Q: How can a helical binder hold on to a surface built mostly of β-strands, where greasy side chains lie among polar and charged ones? That is the problem posed by this site on a DUF124 domain-containing protein from Penicillium.

The target sequence: MPQGTGTLTSDKGRVLGQFEVEGAQYIFVGNLTGFGQSFSIPNADVTYDAADQLHKESEGFEELPMEKDQIELRLKNGVAITGGFDMPFSDSEVKKGTIVGGGGKWLKL

The starting minibinder: NSKEEEEEEEKISKIDRIILKIVLNALKRAYDQGDDVEDIIPILKVLLKAASNPTIINILEKLLDMLENDEDEDFLRDKIEDAIDEIEEILKQ

Computed backbone of the complex, before any changes:
Amino acid sequence: MPQGTGTLTSDKGRVLGQFEVEGAQYIFVGNLTGFGQSFSIPNADVTYDAADQLHKESEGFEELPMEKDQIELRLKNGVAITGGFDMPFSDSEVKKGTIVGGGGKWLKL
Amino acid sequence: NSKEEEEEEEKISKIDRIILKIVLNALKRAYDQGDDVEDIIPILKVLLKAASNPTIINILEKLLDMLENDEDEDFLRDKIEDAIDEIEEILKQ
């Protein structure tokens, strides 16, 4: 399964990821709605069927009920970003939100 | 000696710091290796969507404006060097 590695950070719904994919650097820039807590994934994986799915056109997120320790953030085109949070959320923090929208796009550096 | 009071006026978010590092690397490549400065323009446009700190936004907008104008090559190198210095100073925080 094709896979890249990097980081993903969210701050008040603004999302920025940076990944190495097949020897090249990619950034992911987006936003999410429904969950306003900030998080960081210092060891994130991106999985895809073909690298051209990491494209500059906007892709929406699938809905995701938040978990305390990790995330699997899926784009509607099948790309997934997964990893564990550097600081797990509390029970009360995750009960308050679900990622219900937003999306992002990729730029190959 | 009194303890230096932490400044609350401006905080650079984790995302804003990552943005600066990406921009710095791109600027250094252009300055040091002669890469096309036009390749920086799409990077700046994308990163502006993620920036939140007013100082960071101002830096990116000034760079974008400078790069989109047809300026003298020596002028561009001077301004790129200035931006590199400014970004490095911010990242020391």

A: It has to cover the greasy parts while accommodating their polar neighbours. At the start, the binder's second and third helices lie across the strands, which carry the target's L16, I27, V29 and L107. All structures here are computed, and each change in binding reflects how a prediction model rates that variant's interface, with nothing measured.

Q: Each round mutates the incumbent, the best binder so far. What does I18F do?

A: It is predicted to diminish binding. The binder's I18, in helix 2, rests on the target's L16, and phenylalanine extends to T7, G17 and Q18 too. Neighbouring contacts shift: binder I22 leaves target Q18 and binder L47 leaves target I27, both meeting L16 instead. The rigid ring may disturb the fit around it.

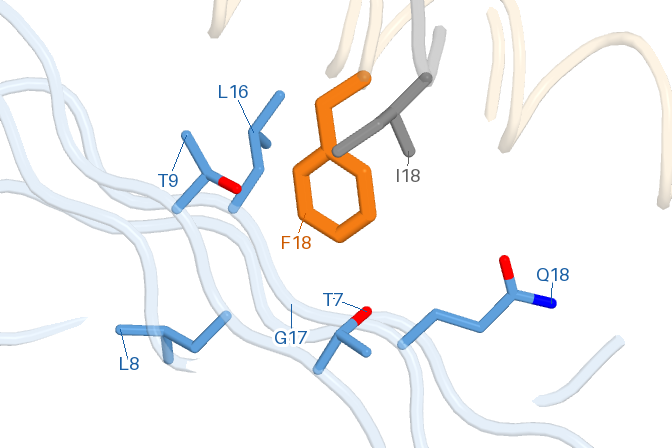
I18F beside the target's T7, L16, G17 and Q18, with the old side chain gray, the new one orange and target residues blue. These views use one predicted model apiece and draw its polar contacts as dashes; a bond that most other predictions lack is treated as absent in the text.

Q: And I22V, a turn further along that helix?

A: This is also predicted to diminish binding. Isoleucine reaches the target's Q18 and L109, while valine, one carbon smaller, keeps only L109. The salt bridge from binder K14 to target D86 disappears as well.

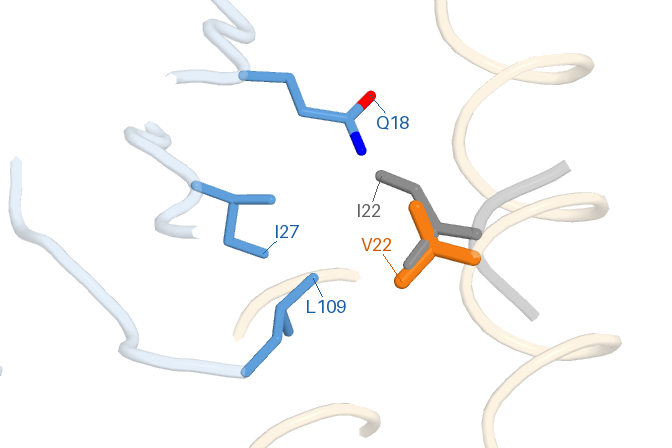
I22V with the target's Q18, I27 and L109.

Q: What about both together, I18F/I22V?

A: The pair is predicted to diminish binding sharply. The model can no longer place the binder reliably, so there are no new contacts to interpret. The smaller residue evidently fails to compensate for the larger one.

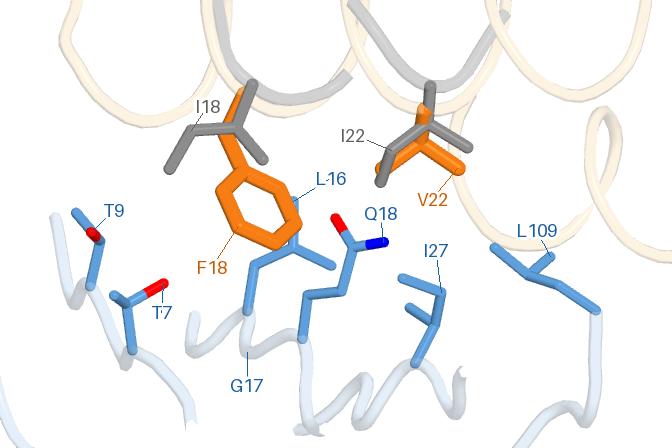
I18F/I22V near the target's L16, Q18, I27 and L109.

Q: How does D16L fare?

A: It is predicted to diminish binding greatly, leaving the binder's position uncertain. The binder's D16, in helix 2, has no consistent contact with the target, so contacts don't explain this. Its charge might matter to the binder's own structure.

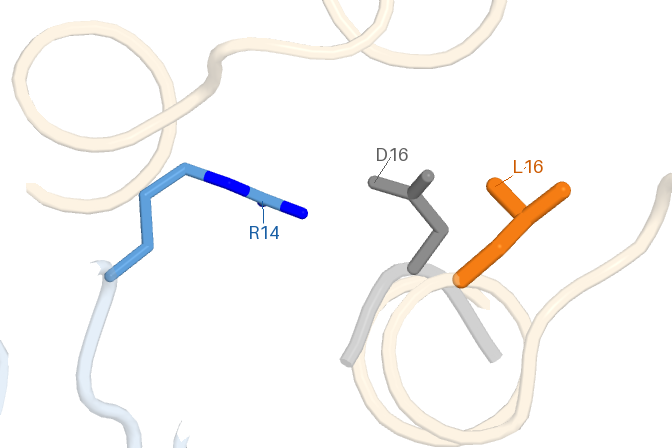
D16L laid onto the earlier design's pose, with the target's R14.

Q: What happens with I15S?

A: Predicted binding diminishes steeply. The binder's I15, in helix 2, lies against the target's T9, S10, D11 and L16, and with serine no dependable arrangement emerges. A small hydroxyl side chain probably cannot replace that broad nonpolar cover.

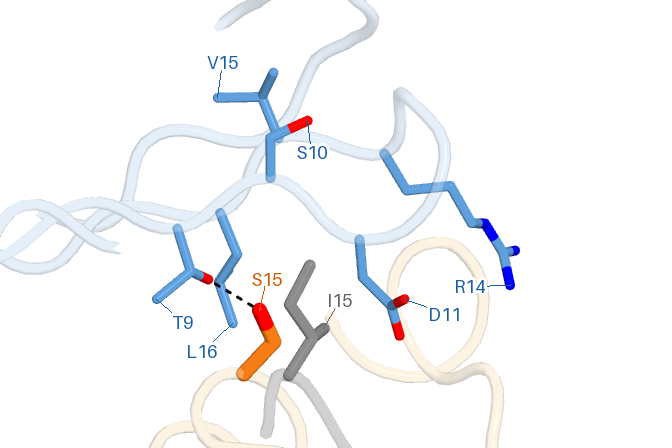
I15S among the target's T9, S10, D11 and L16.

Q: And K14A, next door?

A: Binding is predicted to stay about the same. The binder's lysine gives up its salt bridge with target D86, and alanine only grazes target T9. That ion pair seems dispensable, perhaps because water competes for both charges. The starting design remains the incumbent.

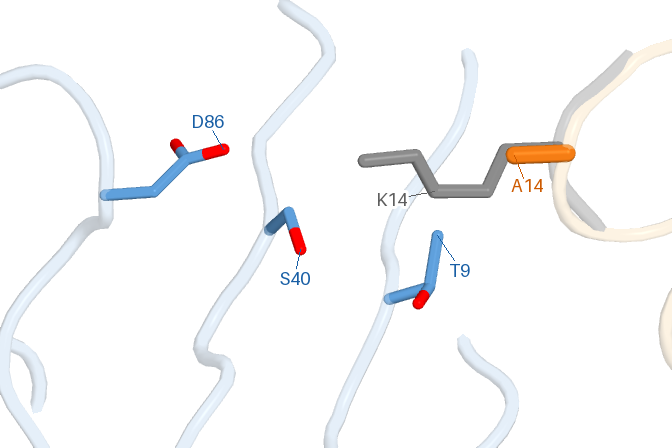
K14A with the target's T9, S40 and D86.

Q: What comes of V46A/A51P?

A: Together they are predicted to diminish binding. The binder's V46, in helix 3, sits on the target's V29 and L107, which alanine merely brushes. In the following loop, binder P51 gains a backbone hydrogen bond to target R14, where alanine made scant contact, while binder I15 loses target S10. Thinner hydrophobic packing is a plausible cause, but neither mutation appears alone.

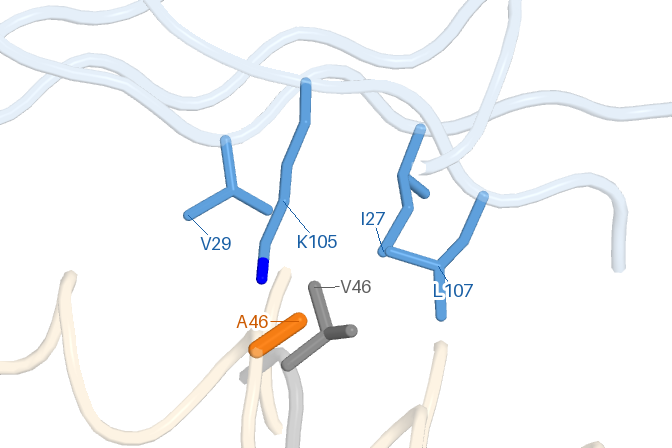
V46A, from the V46A/A51P pair, with the target's V29, K105 and L107.

Q: And K14T/I22Y?

A: This combination is predicted to diminish binding severely, with no trustworthy placement of the binder. It replaces the lysine that pairs with target D86 and the isoleucine that meets target Q18 and L109. Since alanine is tolerated at binder position 14, suspicion falls on the bulky tyrosine, though this round cannot separate them.

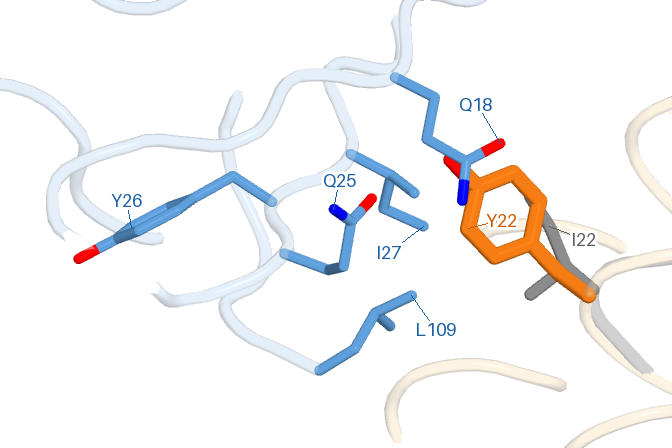
I22Y, from K14T/I22Y, laid onto the earlier design's pose near the target's Q18, I27 and L109.

Q: What does I18M do?

A: It is predicted to boost binding, and the variant becomes the incumbent. Methionine rests on the target's L16 just as isoleucine does, so the contacts alone don't explain the gain. Its unbranched, flexible chain may settle onto the strand more easily than a branched residue or a ring.

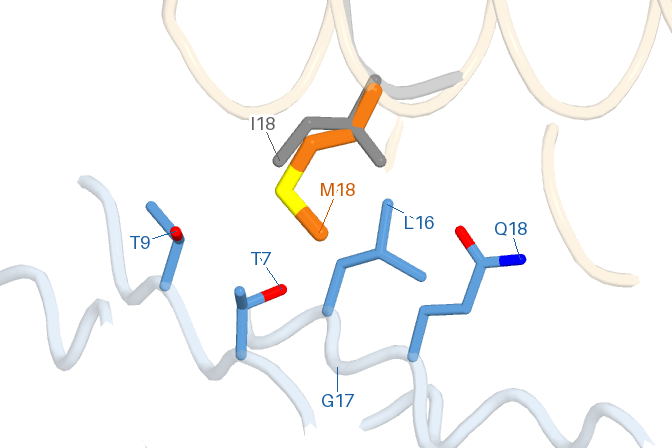
I18M near the target's T9, L16 and G17.

Q: With M18 in place, how does A50V do?

A: It too is predicted to boost binding, and is carried forward. At the end of helix 3, the binder's alanine hardly reaches the target's R14 and V29, whereas valine nestles against both. Its two extra methyl groups likely fill spare room between the target's valine and the arginine's hydrocarbon stem.

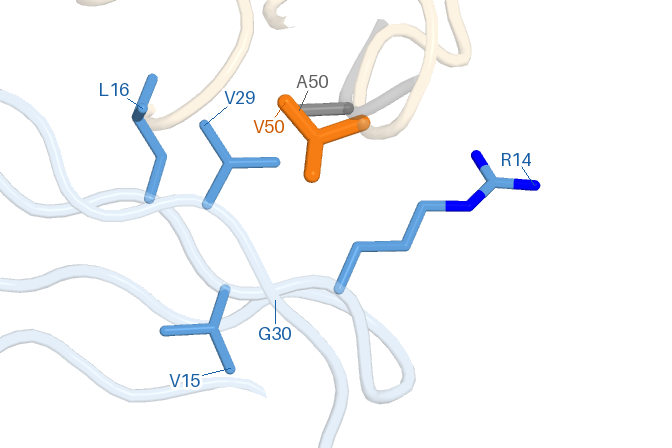
A50V with the target's R14, L16 and V29.

Q: What about I15N?

A: Predicted binding diminishes. Asparagine forms hydrogen bonds with the target's T9, D11 and R14, the last two involving backbone atoms, but loses isoleucine's contact with L16. Further away, binder I22 leaves target L109 and binder I43 leaves target L107. Despite some new contacts elsewhere, polar bonds seem a poor exchange for hydrophobic cover, which fits the serine result.

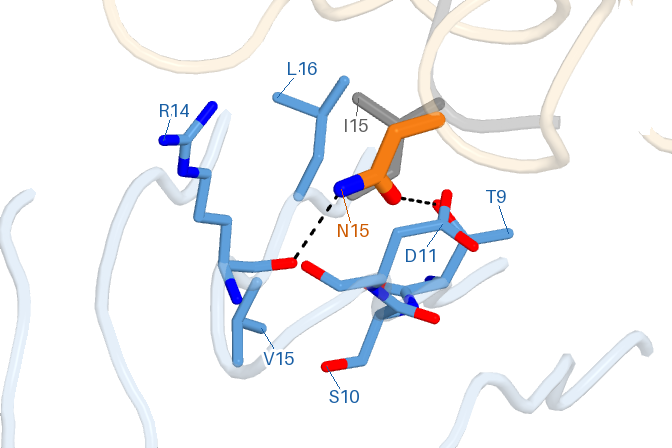
I15N among the target's T9, D11, R14 and L16.

Q: And P42A?

A: Binding is predicted to be essentially unchanged. Proline and alanine at this spot in the binder's third helix both just skim the target's L107, so little is gained or lost. The incumbent keeps its proline.

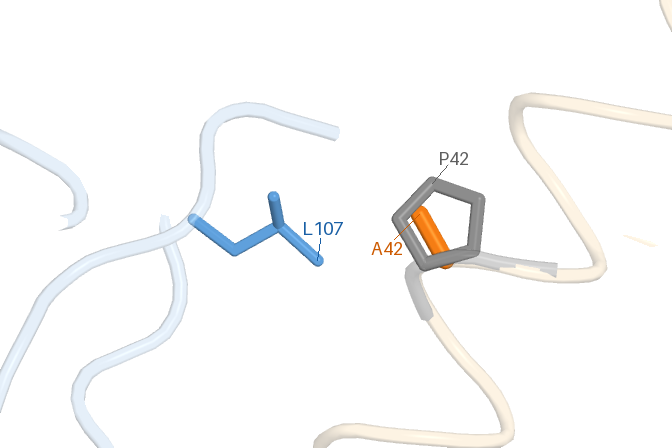
P42A beside the target's L107.

Q: What does I22Y do alone?

A: It is predicted to diminish binding markedly. Tyrosine keeps all of isoleucine's current partners, the target's L16, Q18, I27 and L109, and adds a hydrogen bond to Q18. However, binder M18 loses target G17 and binder L47 loses target L16. The ring may prop the helices away from the strands.

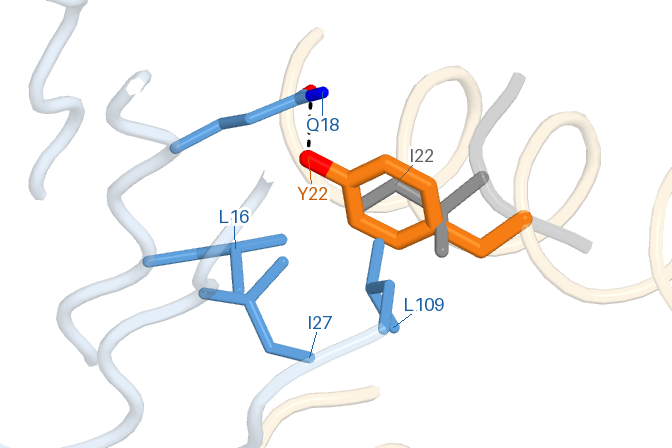
I22Y with the target's L16, Q18, I27 and L109.

Q: And I22V, now alongside M18 and V50?

A: Again the mutation is predicted to diminish binding. Of isoleucine's four target partners, valine retains only I27, although binder M18 picks up target Q18. With valine apparently too short and tyrosine too bulky, this position seems sensitive to size.

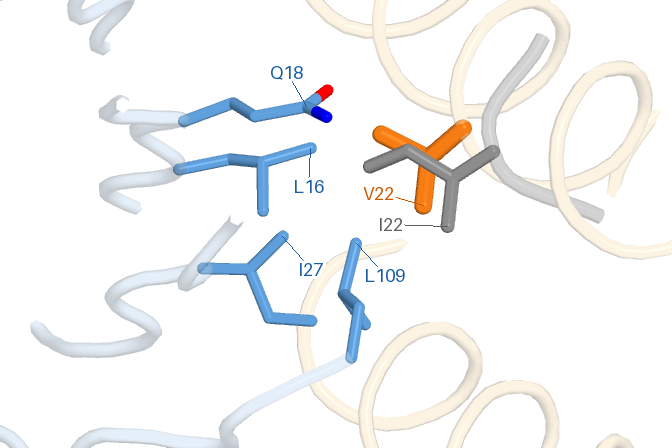
I22V against the target's L16, Q18, I27 and L109.

Q: What is the result of N25F/P42E?

A: The pair is predicted to boost binding, and both join the incumbent. In helix 2, the binder's N25 has no regular partner, but phenylalanine lies against the target's Q25 and L109. In helix 3, glutamate improves on proline's glancing contact with target L107 and forms a salt bridge with target K56. Binder M18 also gains target T9, and binder V50 a backbone hydrogen bond to target R14. Added nonpolar cover and charge pairing are both plausible contributors, and neither mutation can claim the credit alone.

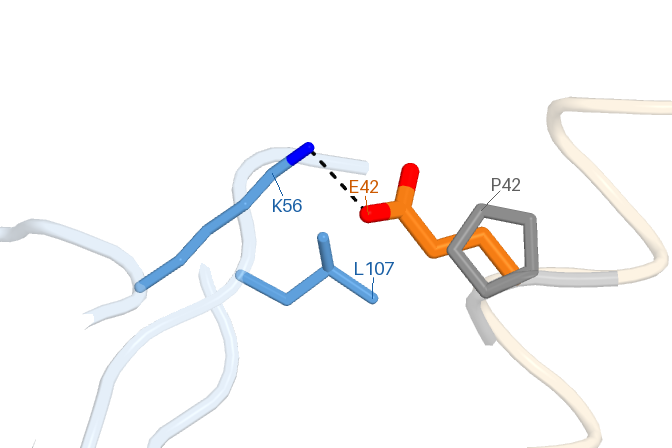
P42E, from the N25F/P42E pair, with the target's K56 and L107.

Q: How does M18F fare on this incumbent?

A: It is predicted to diminish binding. Phenylalanine keeps methionine's contacts with the target's T9, L16 and G17 and adds T7 and Q18. As in the first round, touching more residues doesn't help, perhaps because a stiff ring adapts poorly to this surface.

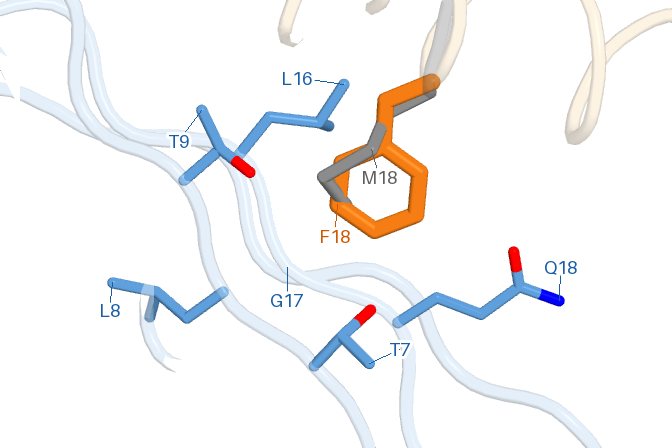
M18F near the target's T7, T9, L16, G17 and Q18.

Q: And M18F/R29K?

A: Predicted binding diminishes here as well. The ring again extends to the target's Q18. The binder's R29, in helix 2, donates a hydrogen bond to the backbone of target L109, a residue that lysine scarcely reaches, and binder I43 loses target L107. M18F is unfavourable by itself, so the lysine's share is unclear.

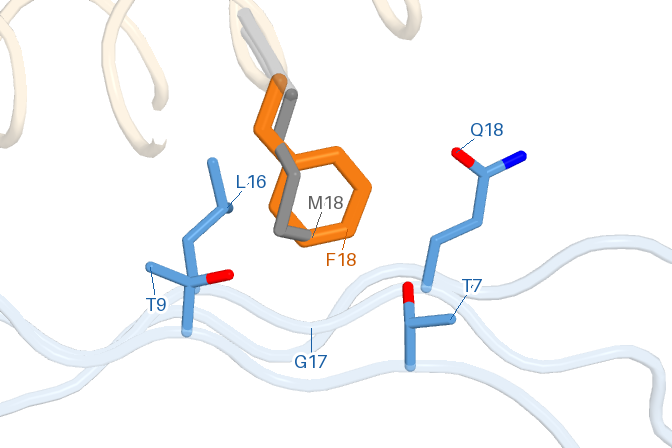
M18F, from the M18F/R29K pair, with the target's T9, L16, G17 and Q18.

Q: What about S2I?

A: No appreciable change in binding is predicted. This position lies in a loop at the binder's N-terminus, where neither serine nor isoleucine engages the target. The incumbent stands.

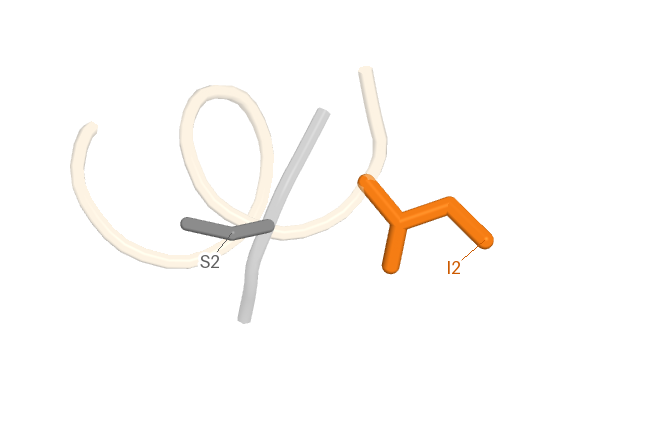
S2I, with the old binder laid onto the new pose and no target residue close enough to draw.

Q: Which design comes out best overall?

A: The one carrying I18M/N25F/P42E/A50V. Its modelled interface is confident, and its predicted binding is far better than the starting design's.

Its sequence: NSKEEEEEEEKISKIDRMILKIVLFALKRAYDQGDDVEDIIEILKVLLKVASNPTIINILEKLLDMLENDEDEDFLRDKIEDAIDEIEEILKQ

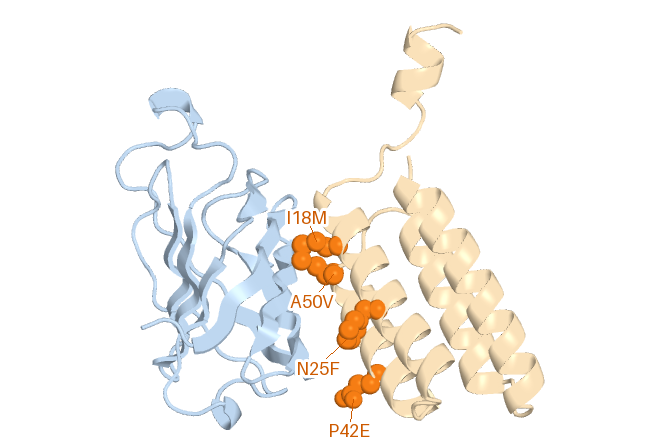
The final complex, with the target pale blue, the binder pale orange and side chains that differ from the start as orange spheres.

Q: What does this target want from a binder?

A: The predictions favor a well-fitted hydrophobic face centred on the target's L16 and extending over I27, V29, L107 and L109. On the binder's second helix, that means isoleucine at 15, flexible methionine at 18 and medium-sized isoleucine at 22. On the third, it means valine at 50, with I43, V46 and L47 completing the modelled face, though those three are never mutated alone.

Around that core, the predictions favor binder F25 and E42 as a pair, one covering target L109 and the other meeting target K56. The binder's R29 and S52 supply hydrogen bonds of unproven value, while its K14 salt bridge appears optional.

They disfavor serine or asparagine at binder position 15, phenylalanine at 18, valine or tyrosine at 22, and leucine in place of D16. Extra contacts or hydrogen bonds are not expected to help when they come at the cost of the hydrophobic fit.